Designing a nanobody against an Actinomycetota SHOCT domain-containing protein

This site mixes charged and oily surfaces. Its helical part sets arginines and lysines around a tryptophan, while nearby strands and loops offer an aspartate and several hydrophobic side chains. A binder must cover the oily parts without stranding charges away from water.

Target sequence: MGLFNKNPEASNDRREEWSRKKHDKAREKLLKKGVDLDGCLLLDDSIDDGSYEYLLIFQDRVEYISMTVIGRLGKGVEIIPISQISSVSTKKKLGVFEIVQITSSGRVIEFKSDPYNAPKLKSKILELKNATTTETSDSHLPDPSEQLVKLSDLHKAGIITDEEFSAKKAELLKRI

Starting nanobody: EVQLVESGGGLVQAGGSLRLSCVASGITVGGYLLAWYRQPPGNERDWVATIWFSDTEYADSVKGRFTVSRDNAKNTLYLQMNSLEPEDTATYYCWDDLNKIWGQGTLVTVSS

In silico complex, binder last:
């Protein structure tokens, strides 16, 4: 028994500690960049194809931030109201990676996570979707003005380029 | 400060073996997600193998030929590469997911 016995609780505690340290470092980096994390319920971070990537879950929305390590062009910034998310799923990829897929309005956002965090991200989004659906009130969509303020803050912080800011600003203004 | 240094690369004949080492400072290798990647000449960096606590996983192209392991006393991550093929020629990097850092890389050249 002892030779093959691995204490499952000890292993889960170590993965939780690893995840906590990882997210604390990510939070510190985002705060130093001037990103407003007030109201953030859950976050995860990764690196994919030369970009630092962050998934931030708030009560009413999910924010995805991708910025390159060296170049100026990452995948950009996406702000998706929970009420507009049609599905969220996970799939294993490349062994220890697990992709979170979020579908909204014909768009798919993929976030390269891990087997410990990906299920938590999925569960949190589903929880928030179900809370919105169970209530008879409309979900609270972020006001386009609020999204523009957030976009401006990310631009001032150097997280997105002038080109990315201009493109997303134009997109948001079309929805007003 | 966290630092990763790879070593053990070199020139080897097809069918040969090499063991790569990645020595870490500022972290403990035994409890965290650590990985090997490789970048073939002129190509993007590809995942090779990962060790996460006691769990290991390998890319299909190296499964059965490569073994990732660690030595906690030496704070070192290893990649044992057997039955090397010319397609394994690349610069090999270790990766620490917690700190989001790469090592400097070690070149492996497999000649036919």
């Amino acid at each position: 028994m002892g030779l093959f016995n691995k204490n499952p609780e000890a292993s889960n505690d170590r993965r939780e500690e690893w995840s906590r340290k990882k997210h604390d470092k990510a939070r510190e980096k985002l705060l130093k960049k001037g990103v407003d994390l007030d109201g953030c319920l859950l976050l995860d971070d990764s690196i994919d194809d030369g970009s630092y990537e962050y998934l931030l879950i708030f009560q009413d929305r999910v924010e995805y931030i991708s910025m390159t390590v060296i170049g100026r062009l990452g995948k950009g910034v996406e702000i998706i109201p929970i009420s507009q998310i049609s599905s969220v799923s996970t799939k294993k990829k490349l062994g220890v990676f697990e992709i979170v897929q979020i579908t909204s309005s014909g768009r798919v956002i993929e976030f390269k996570s891990d087997p410990y965090n990906a299920p938590k991200l999925k569960s949190k989004i589903l929880e928030l979707k179900n809370a919105t659906t169970t209530e008879t009130s409309d979900s609270h969509l972020p006001d386009p003005s609020e999204q523009l303020v957030k976009l401006s803050d990310l631009h001032k912080a150097g997280i997105i380029t002038d080109e990315e800011f201009s493109a997303k600003k134009a997109e948001l203004l079309k929805r007003i | 400060e966290v630092q990763l240094v790879e070593s053990g690369g070199g020139l080897v004949q097809a069918g040969g073996s090499l063991r790569l080492s990645c020595v870490a400072s500022g972290i403990t290798v035994g409890g965290y997600l650590l990985a090997w990647y490789r970048q073939p000449p002129g190509n993007e960096r590809d995942w090779v193998a990962t060790i996460w606590f006691s769990d290991t996983e390998y890319a299909d192209s190296v499964k059965g030929r490569f073994t990732v392991s660690r030595d906690n006393a030496k704070n070192t991550l290893y990649l044992q590469m057997n039955s090397l093929e010319p397609e394994d020629t690349a610069t090999y990097y270790c990766w620490d997911d917690l700190n989001k850092i790469w090592g400097q890389g070690t070149l492996v050249t497999v000649s036919s």

All structures and outcomes here are computed, with a model's interface score standing in for an experiment. Numbering is sequential along each chain, not by an antibody scheme. Each variant is compared with the parent sequence, the best design so far.

1. What does F53Y+N99K, spanning CDR2 and CDR3, do? The calculation disfavors it. In the parent, F53 lies against target R14, R15 and W18, and N99 hydrogen-bonds to target K25. The variant cannot be placed reliably. A lysine near K25 might be repelled, but neither change is tested alone.

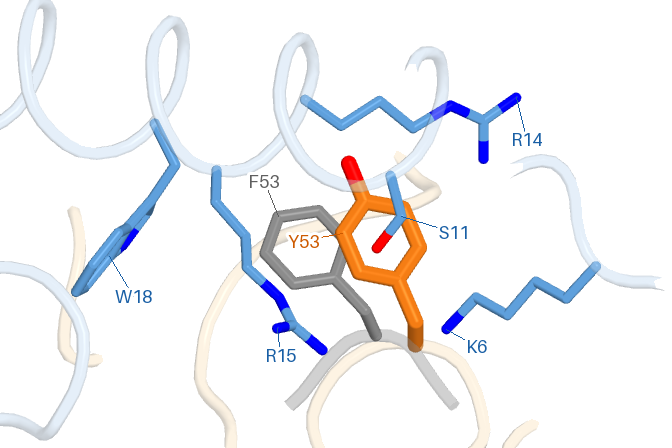
F53Y near target R14, R15 and W18, with the old side chain gray, the new one orange and target residues blue. Each close-up shows one of several predicted models, with close polar atoms joined by dashes; a bond that most other predictions lack is treated as absent in the text.

2. How does D97V in CDR3 fare? It is inferior by the score. D97 only grazes target W18 and K22, and with valine the binding position becomes uncertain. Such faint contacts do not explain the loss.

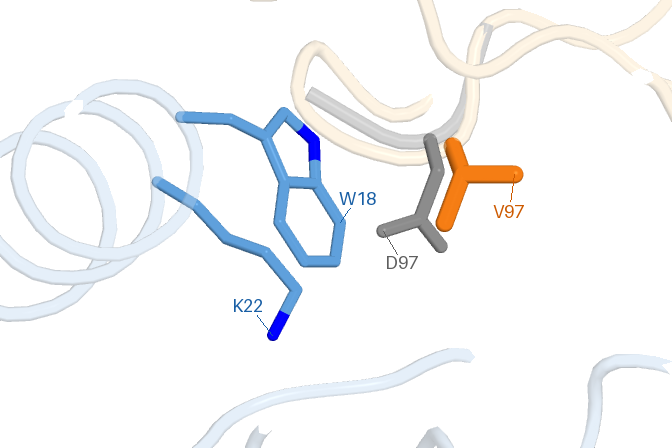
D97V beside target W18 and K22.

3. What comes of D55W in CDR2? The score is essentially unchanged, and the parent stays. A salt bridge to target R15 gives way to hydrophobic contact with target V96. Binder N99 also settles against target K25, while binder Y32 leaves target W18. These exchanges may roughly cancel.

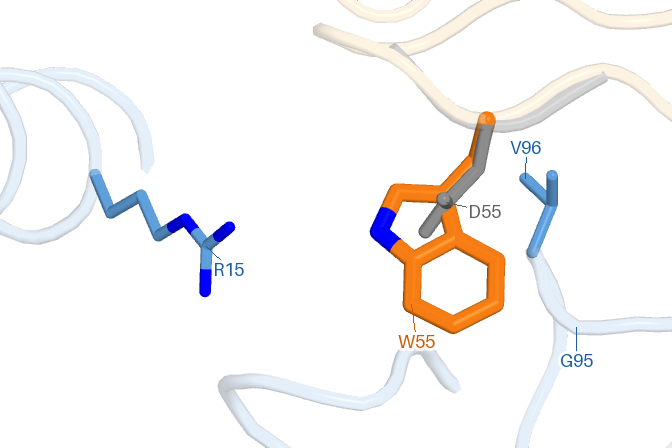
D55W with target R15, G95 and V96.

4. What happens with E57D in CDR2? It is a predicted gain and enters the parent sequence. Glutamate rests against target G95, whereas aspartate hydrogen-bonds to that residue's backbone and touches L94 and V96 on either side. The shorter acid seems to fit this loop better, although binder L98 loses contact with target K25.

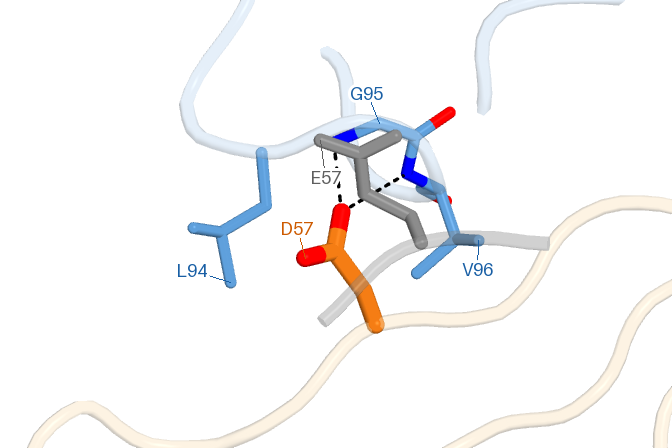
E57D at the target loop of L94, G95 and V96.

5. How does G30L+L98R, in CDR1 and CDR3, compare? It is predicted to bind much worse. G30 hardly reaches target R14, while L98 leans on target K21 and K22. No dependable complex emerges. Arginine would bring positive charge among lysines, though the leucine replacing glycine could also be responsible.

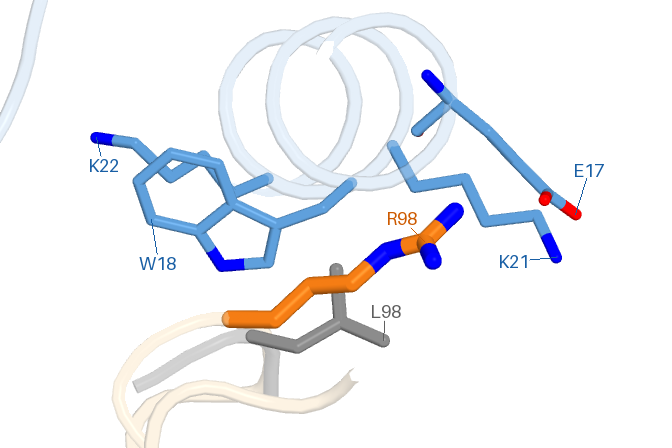
L98R with target W18, K21 and K22.

6. What about L33I in CDR1? The calculation strongly disfavors it. L33 sits against target W18, and with isoleucine the model finds no convincing arrangement. Branching closer to the backbone may hinder the fit against that ring.

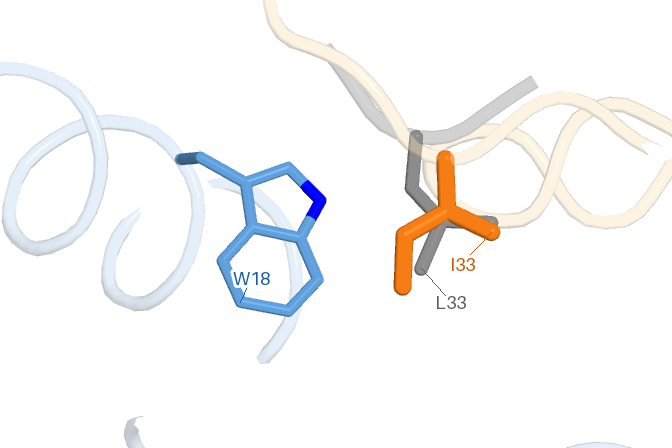
L33I beside target W18.

7. What is the effect of F53E in CDR2? The result is a predicted loss. Glutamate forms a salt bridge with target R14 but gives up phenylalanine's contacts with R15 and W18. Binder W47 also loses target F97, and binder D57 loses target V96. The ion pair apparently cannot repay the lost packing.

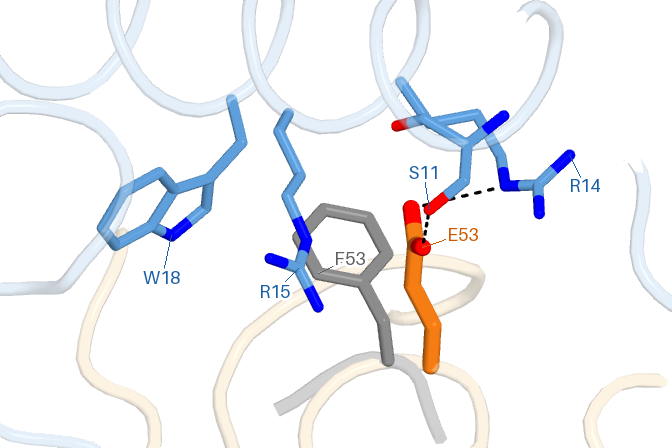
F53E near target R14, R15 and W18.

8. Where does G31S+D97G, in CDR1 and CDR3, lead? It is far inferior by the score. G31 has no lasting target contact, and D97 sits near the like-charged target D45. Although glycine removes that charge, the predicted complex is unreliable, and the contacts do not say which change is at fault.

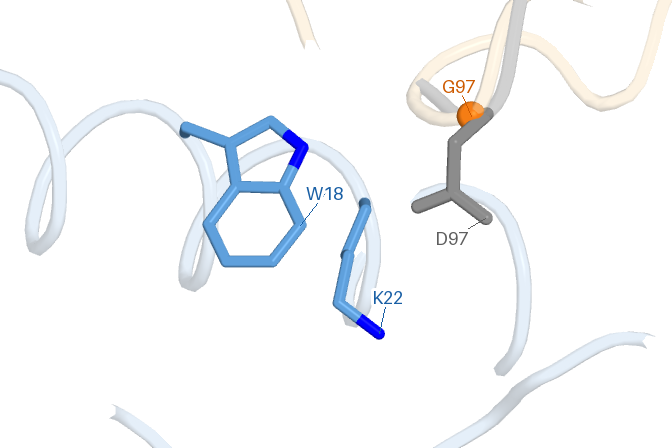
D97G with target W18 and K22.

9. How does F53W in CDR2 perform? It brings a large predicted loss. Phenylalanine fits against target R14, R15 and W18, but the tryptophan variant has no clear placement. The larger ring may not fit the same space.

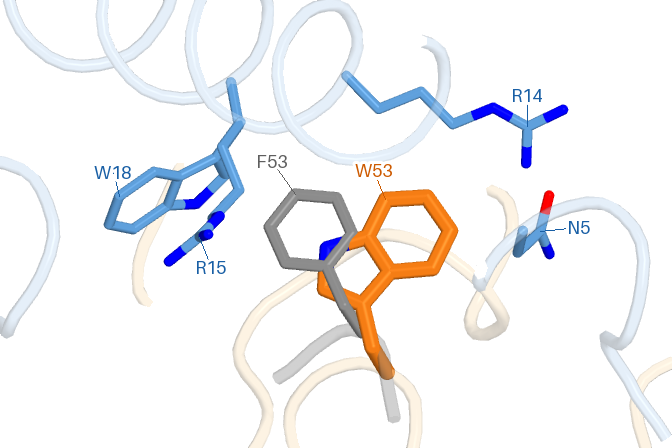
F53W near target R14, R15 and W18.

10. What does D55W do now that the parent carries D57? It is strongly disfavored by the calculation. The aspartate that pairs with target R15 is removed, and no trustworthy pose results. Since this change was neutral alongside E57, its effect appears to depend on its neighbor.

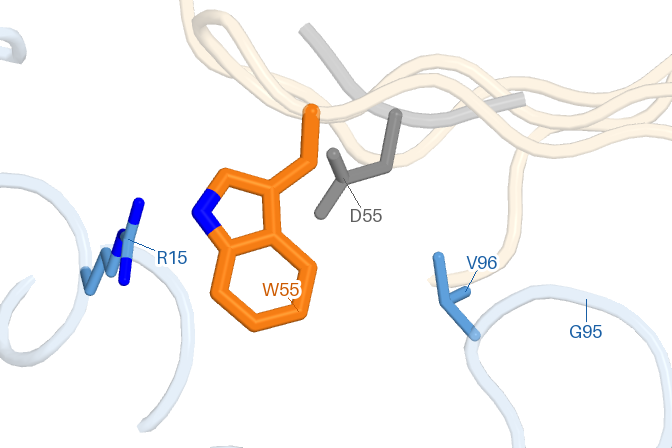
D55W beside target R15, G95 and V96.

11. What follows from W52M in CDR2? Predicted binding is much worse. Binder W52 spans target R15, W18, D114, P115 and Y116, and with methionine the docking is uncertain. A slender chain probably cannot replace so broad a ring.

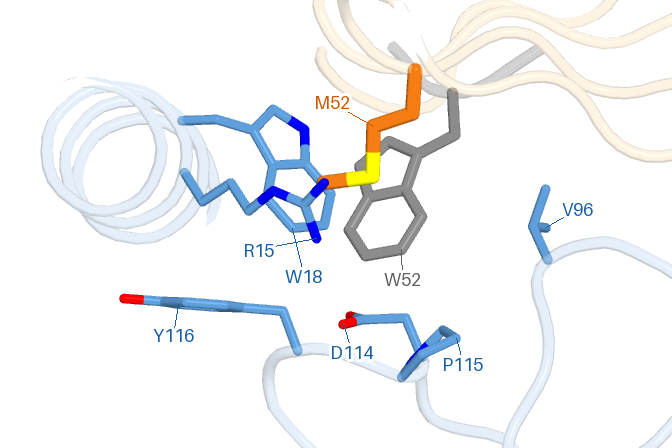
W52M among target R15, W18, D114, P115 and Y116.

12. How does the calculation treat G31Q in CDR1? It disfavors the variant heavily. Glycine makes no consistent target contact, and the glutamine variant cannot be positioned with confidence, so contacts leave this result unexplained.

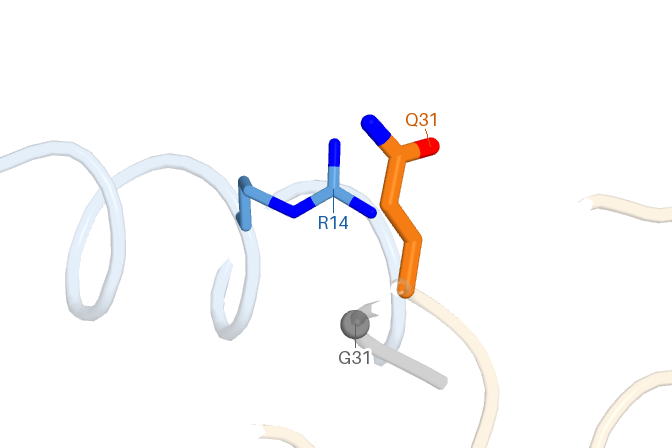
G31Q near target R14.

13. What does L33M in CDR1 bring? It is superior by the score and is carried forward. Both side chains touch target W18. Flexible, unbranched methionine may adapt to the ring better than leucine or isoleucine, though no new partner accounts for the gain.

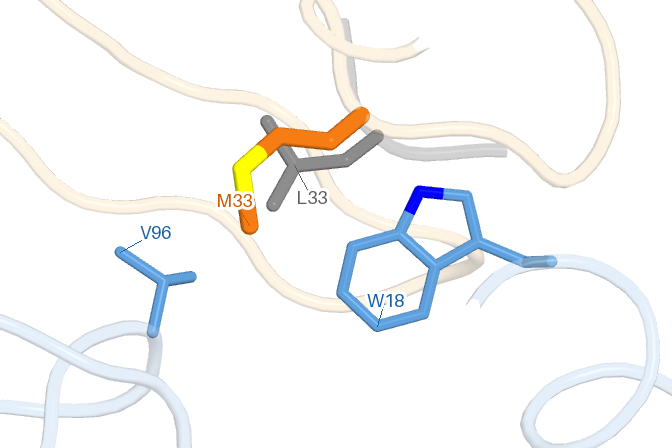
L33M with target W18 and V96.

14. How does G31K+D97E, in CDR1 and CDR3, turn out? It is much inferior by the score. In the parent, G31 brushes target R14 and D97 lies near target D45. The variant's pose is unresolved. Each new side chain could face a like charge, but their effects cannot be separated.

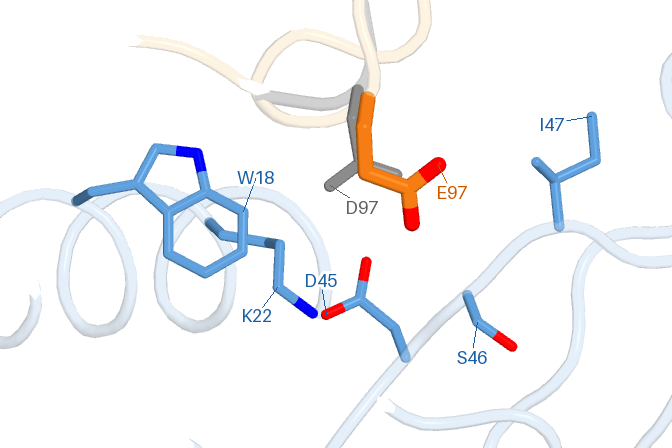
D97E with target W18, K22 and D45.

15. What of F53Y+D57W, both in CDR2? The pair gives a large predicted loss. It alters the ring against target R14, R15 and W18 and removes the side chain that hydrogen-bonds to the target G95 backbone. The model offers no credible complex, and either change could be the cause.

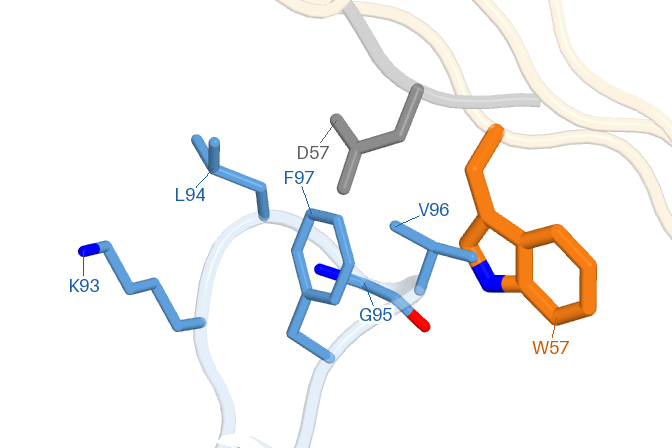
D57W at the target stretch from K93 to F97.

16. What results from G31D+D97V, in CDR1 and CDR3? It is predicted to bind much better, and both changes join the parent sequence. D31 forms a salt bridge with target R14, which glycine only skimmed. V97 replaces an acid near target D45 and nestles against target W18 and V96. The pose shifts: binder K100 gains target S46 and I47, binder W47 trades target F97 for G95, and binder W52 releases target V96 and D114. D97V alone was disfavored in the starting sequence, so valine's value seems to depend on the other changes.

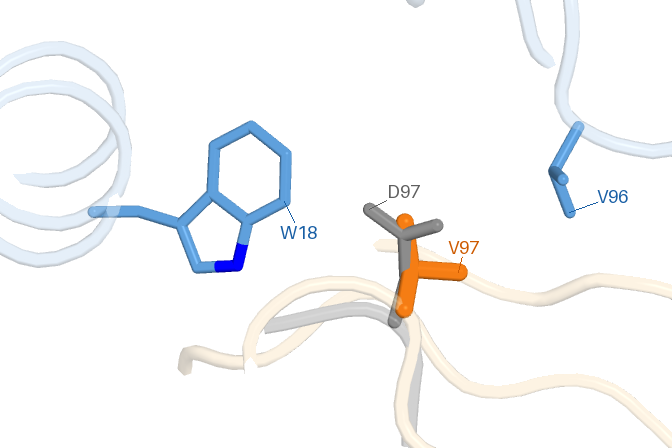
D97V with target W18 and V96.

17. What does D31E+L98N, in CDR1 and CDR3, yield? The calculation disfavors it by a wide margin. The acid paired with target R14 grows longer, and a polar amide replaces the leucine against target W18, K21 and K22. The binding position is left in doubt. Poorer reach or lost hydrophobic contact could each contribute.

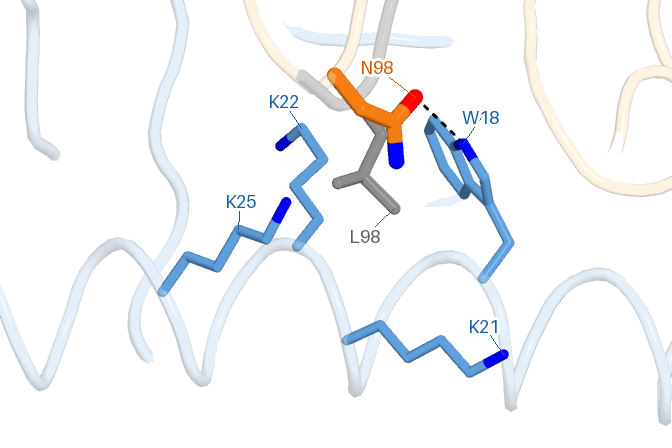
L98N among target W18, K21, K22 and K25.

18. What does D31N in CDR1 change? Predicted binding is worse. Asparagine hydrogen-bonds to target R14 where aspartate made a salt bridge. The two are nearly the same shape, so the negative charge itself appears to matter.

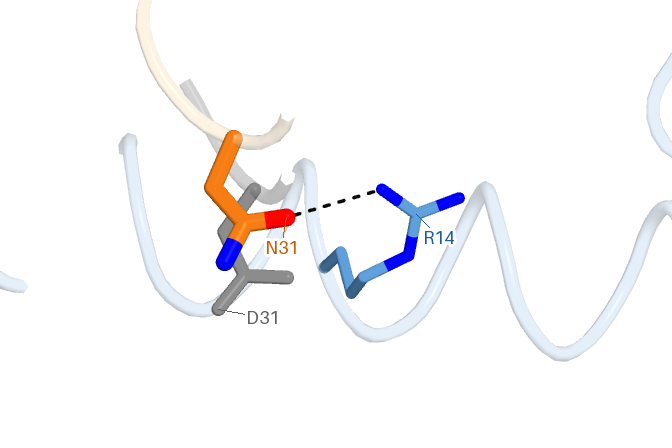
D31N beside target R14.

The best design is variant 16, which carries G31D+L33M+E57D+D97V relative to the start. It is far superior to the starting nanobody by the score, and its interface is predicted with confidence.

Final nanobody: EVQLVESGGGLVQAGGSLRLSCVASGITVGDYMLAWYRQPPGNERDWVATIWFSDTDYADSVKGRFTVSRDNAKNTLYLQMNSLEPEDTATYYCWDVLNKIWGQGTLVTVSS

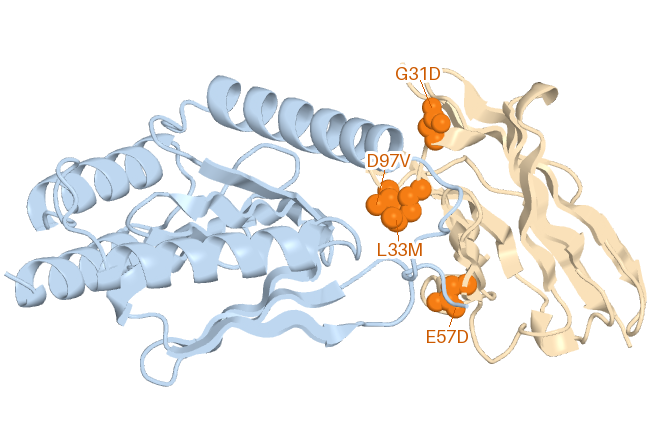
The final complex, with the target pale blue, the binder pale orange and side chains that differ from the start as orange spheres.

What does this target want from a binder? The predictions favor hydrophobic cover for target W18, supplied by binder Y32, M33, W52, V97 and L98. Position 52 does better with tryptophan than methionine, position 53 with phenylalanine against target R14 and R15, and position 33 with methionine. Valine at 97 is favored only in the design that also carries D31, M33 and D57.

Around this core, the favored design pairs opposite charges: binder D31 with target R14, binder D55 with target R15, and binder K100 with target D45. Aspartate also beats glutamate at binder 57, although its loop contacts are no longer evident in the final model. Binder W47, T50 and W95 cover hydrophobic target residues, and binder N99 hydrogen-bonds to target K25, but none of these is tested alone.

The predictions argue against isoleucine at 33, glutamate or tryptophan at 53, tryptophan at 55 alongside D57, and a neutral amide at 31. With less certainty, because the evidence comes from paired changes, they also discourage replacing L98 with a polar residue or placing positive charges opposite the target's arginines and lysines.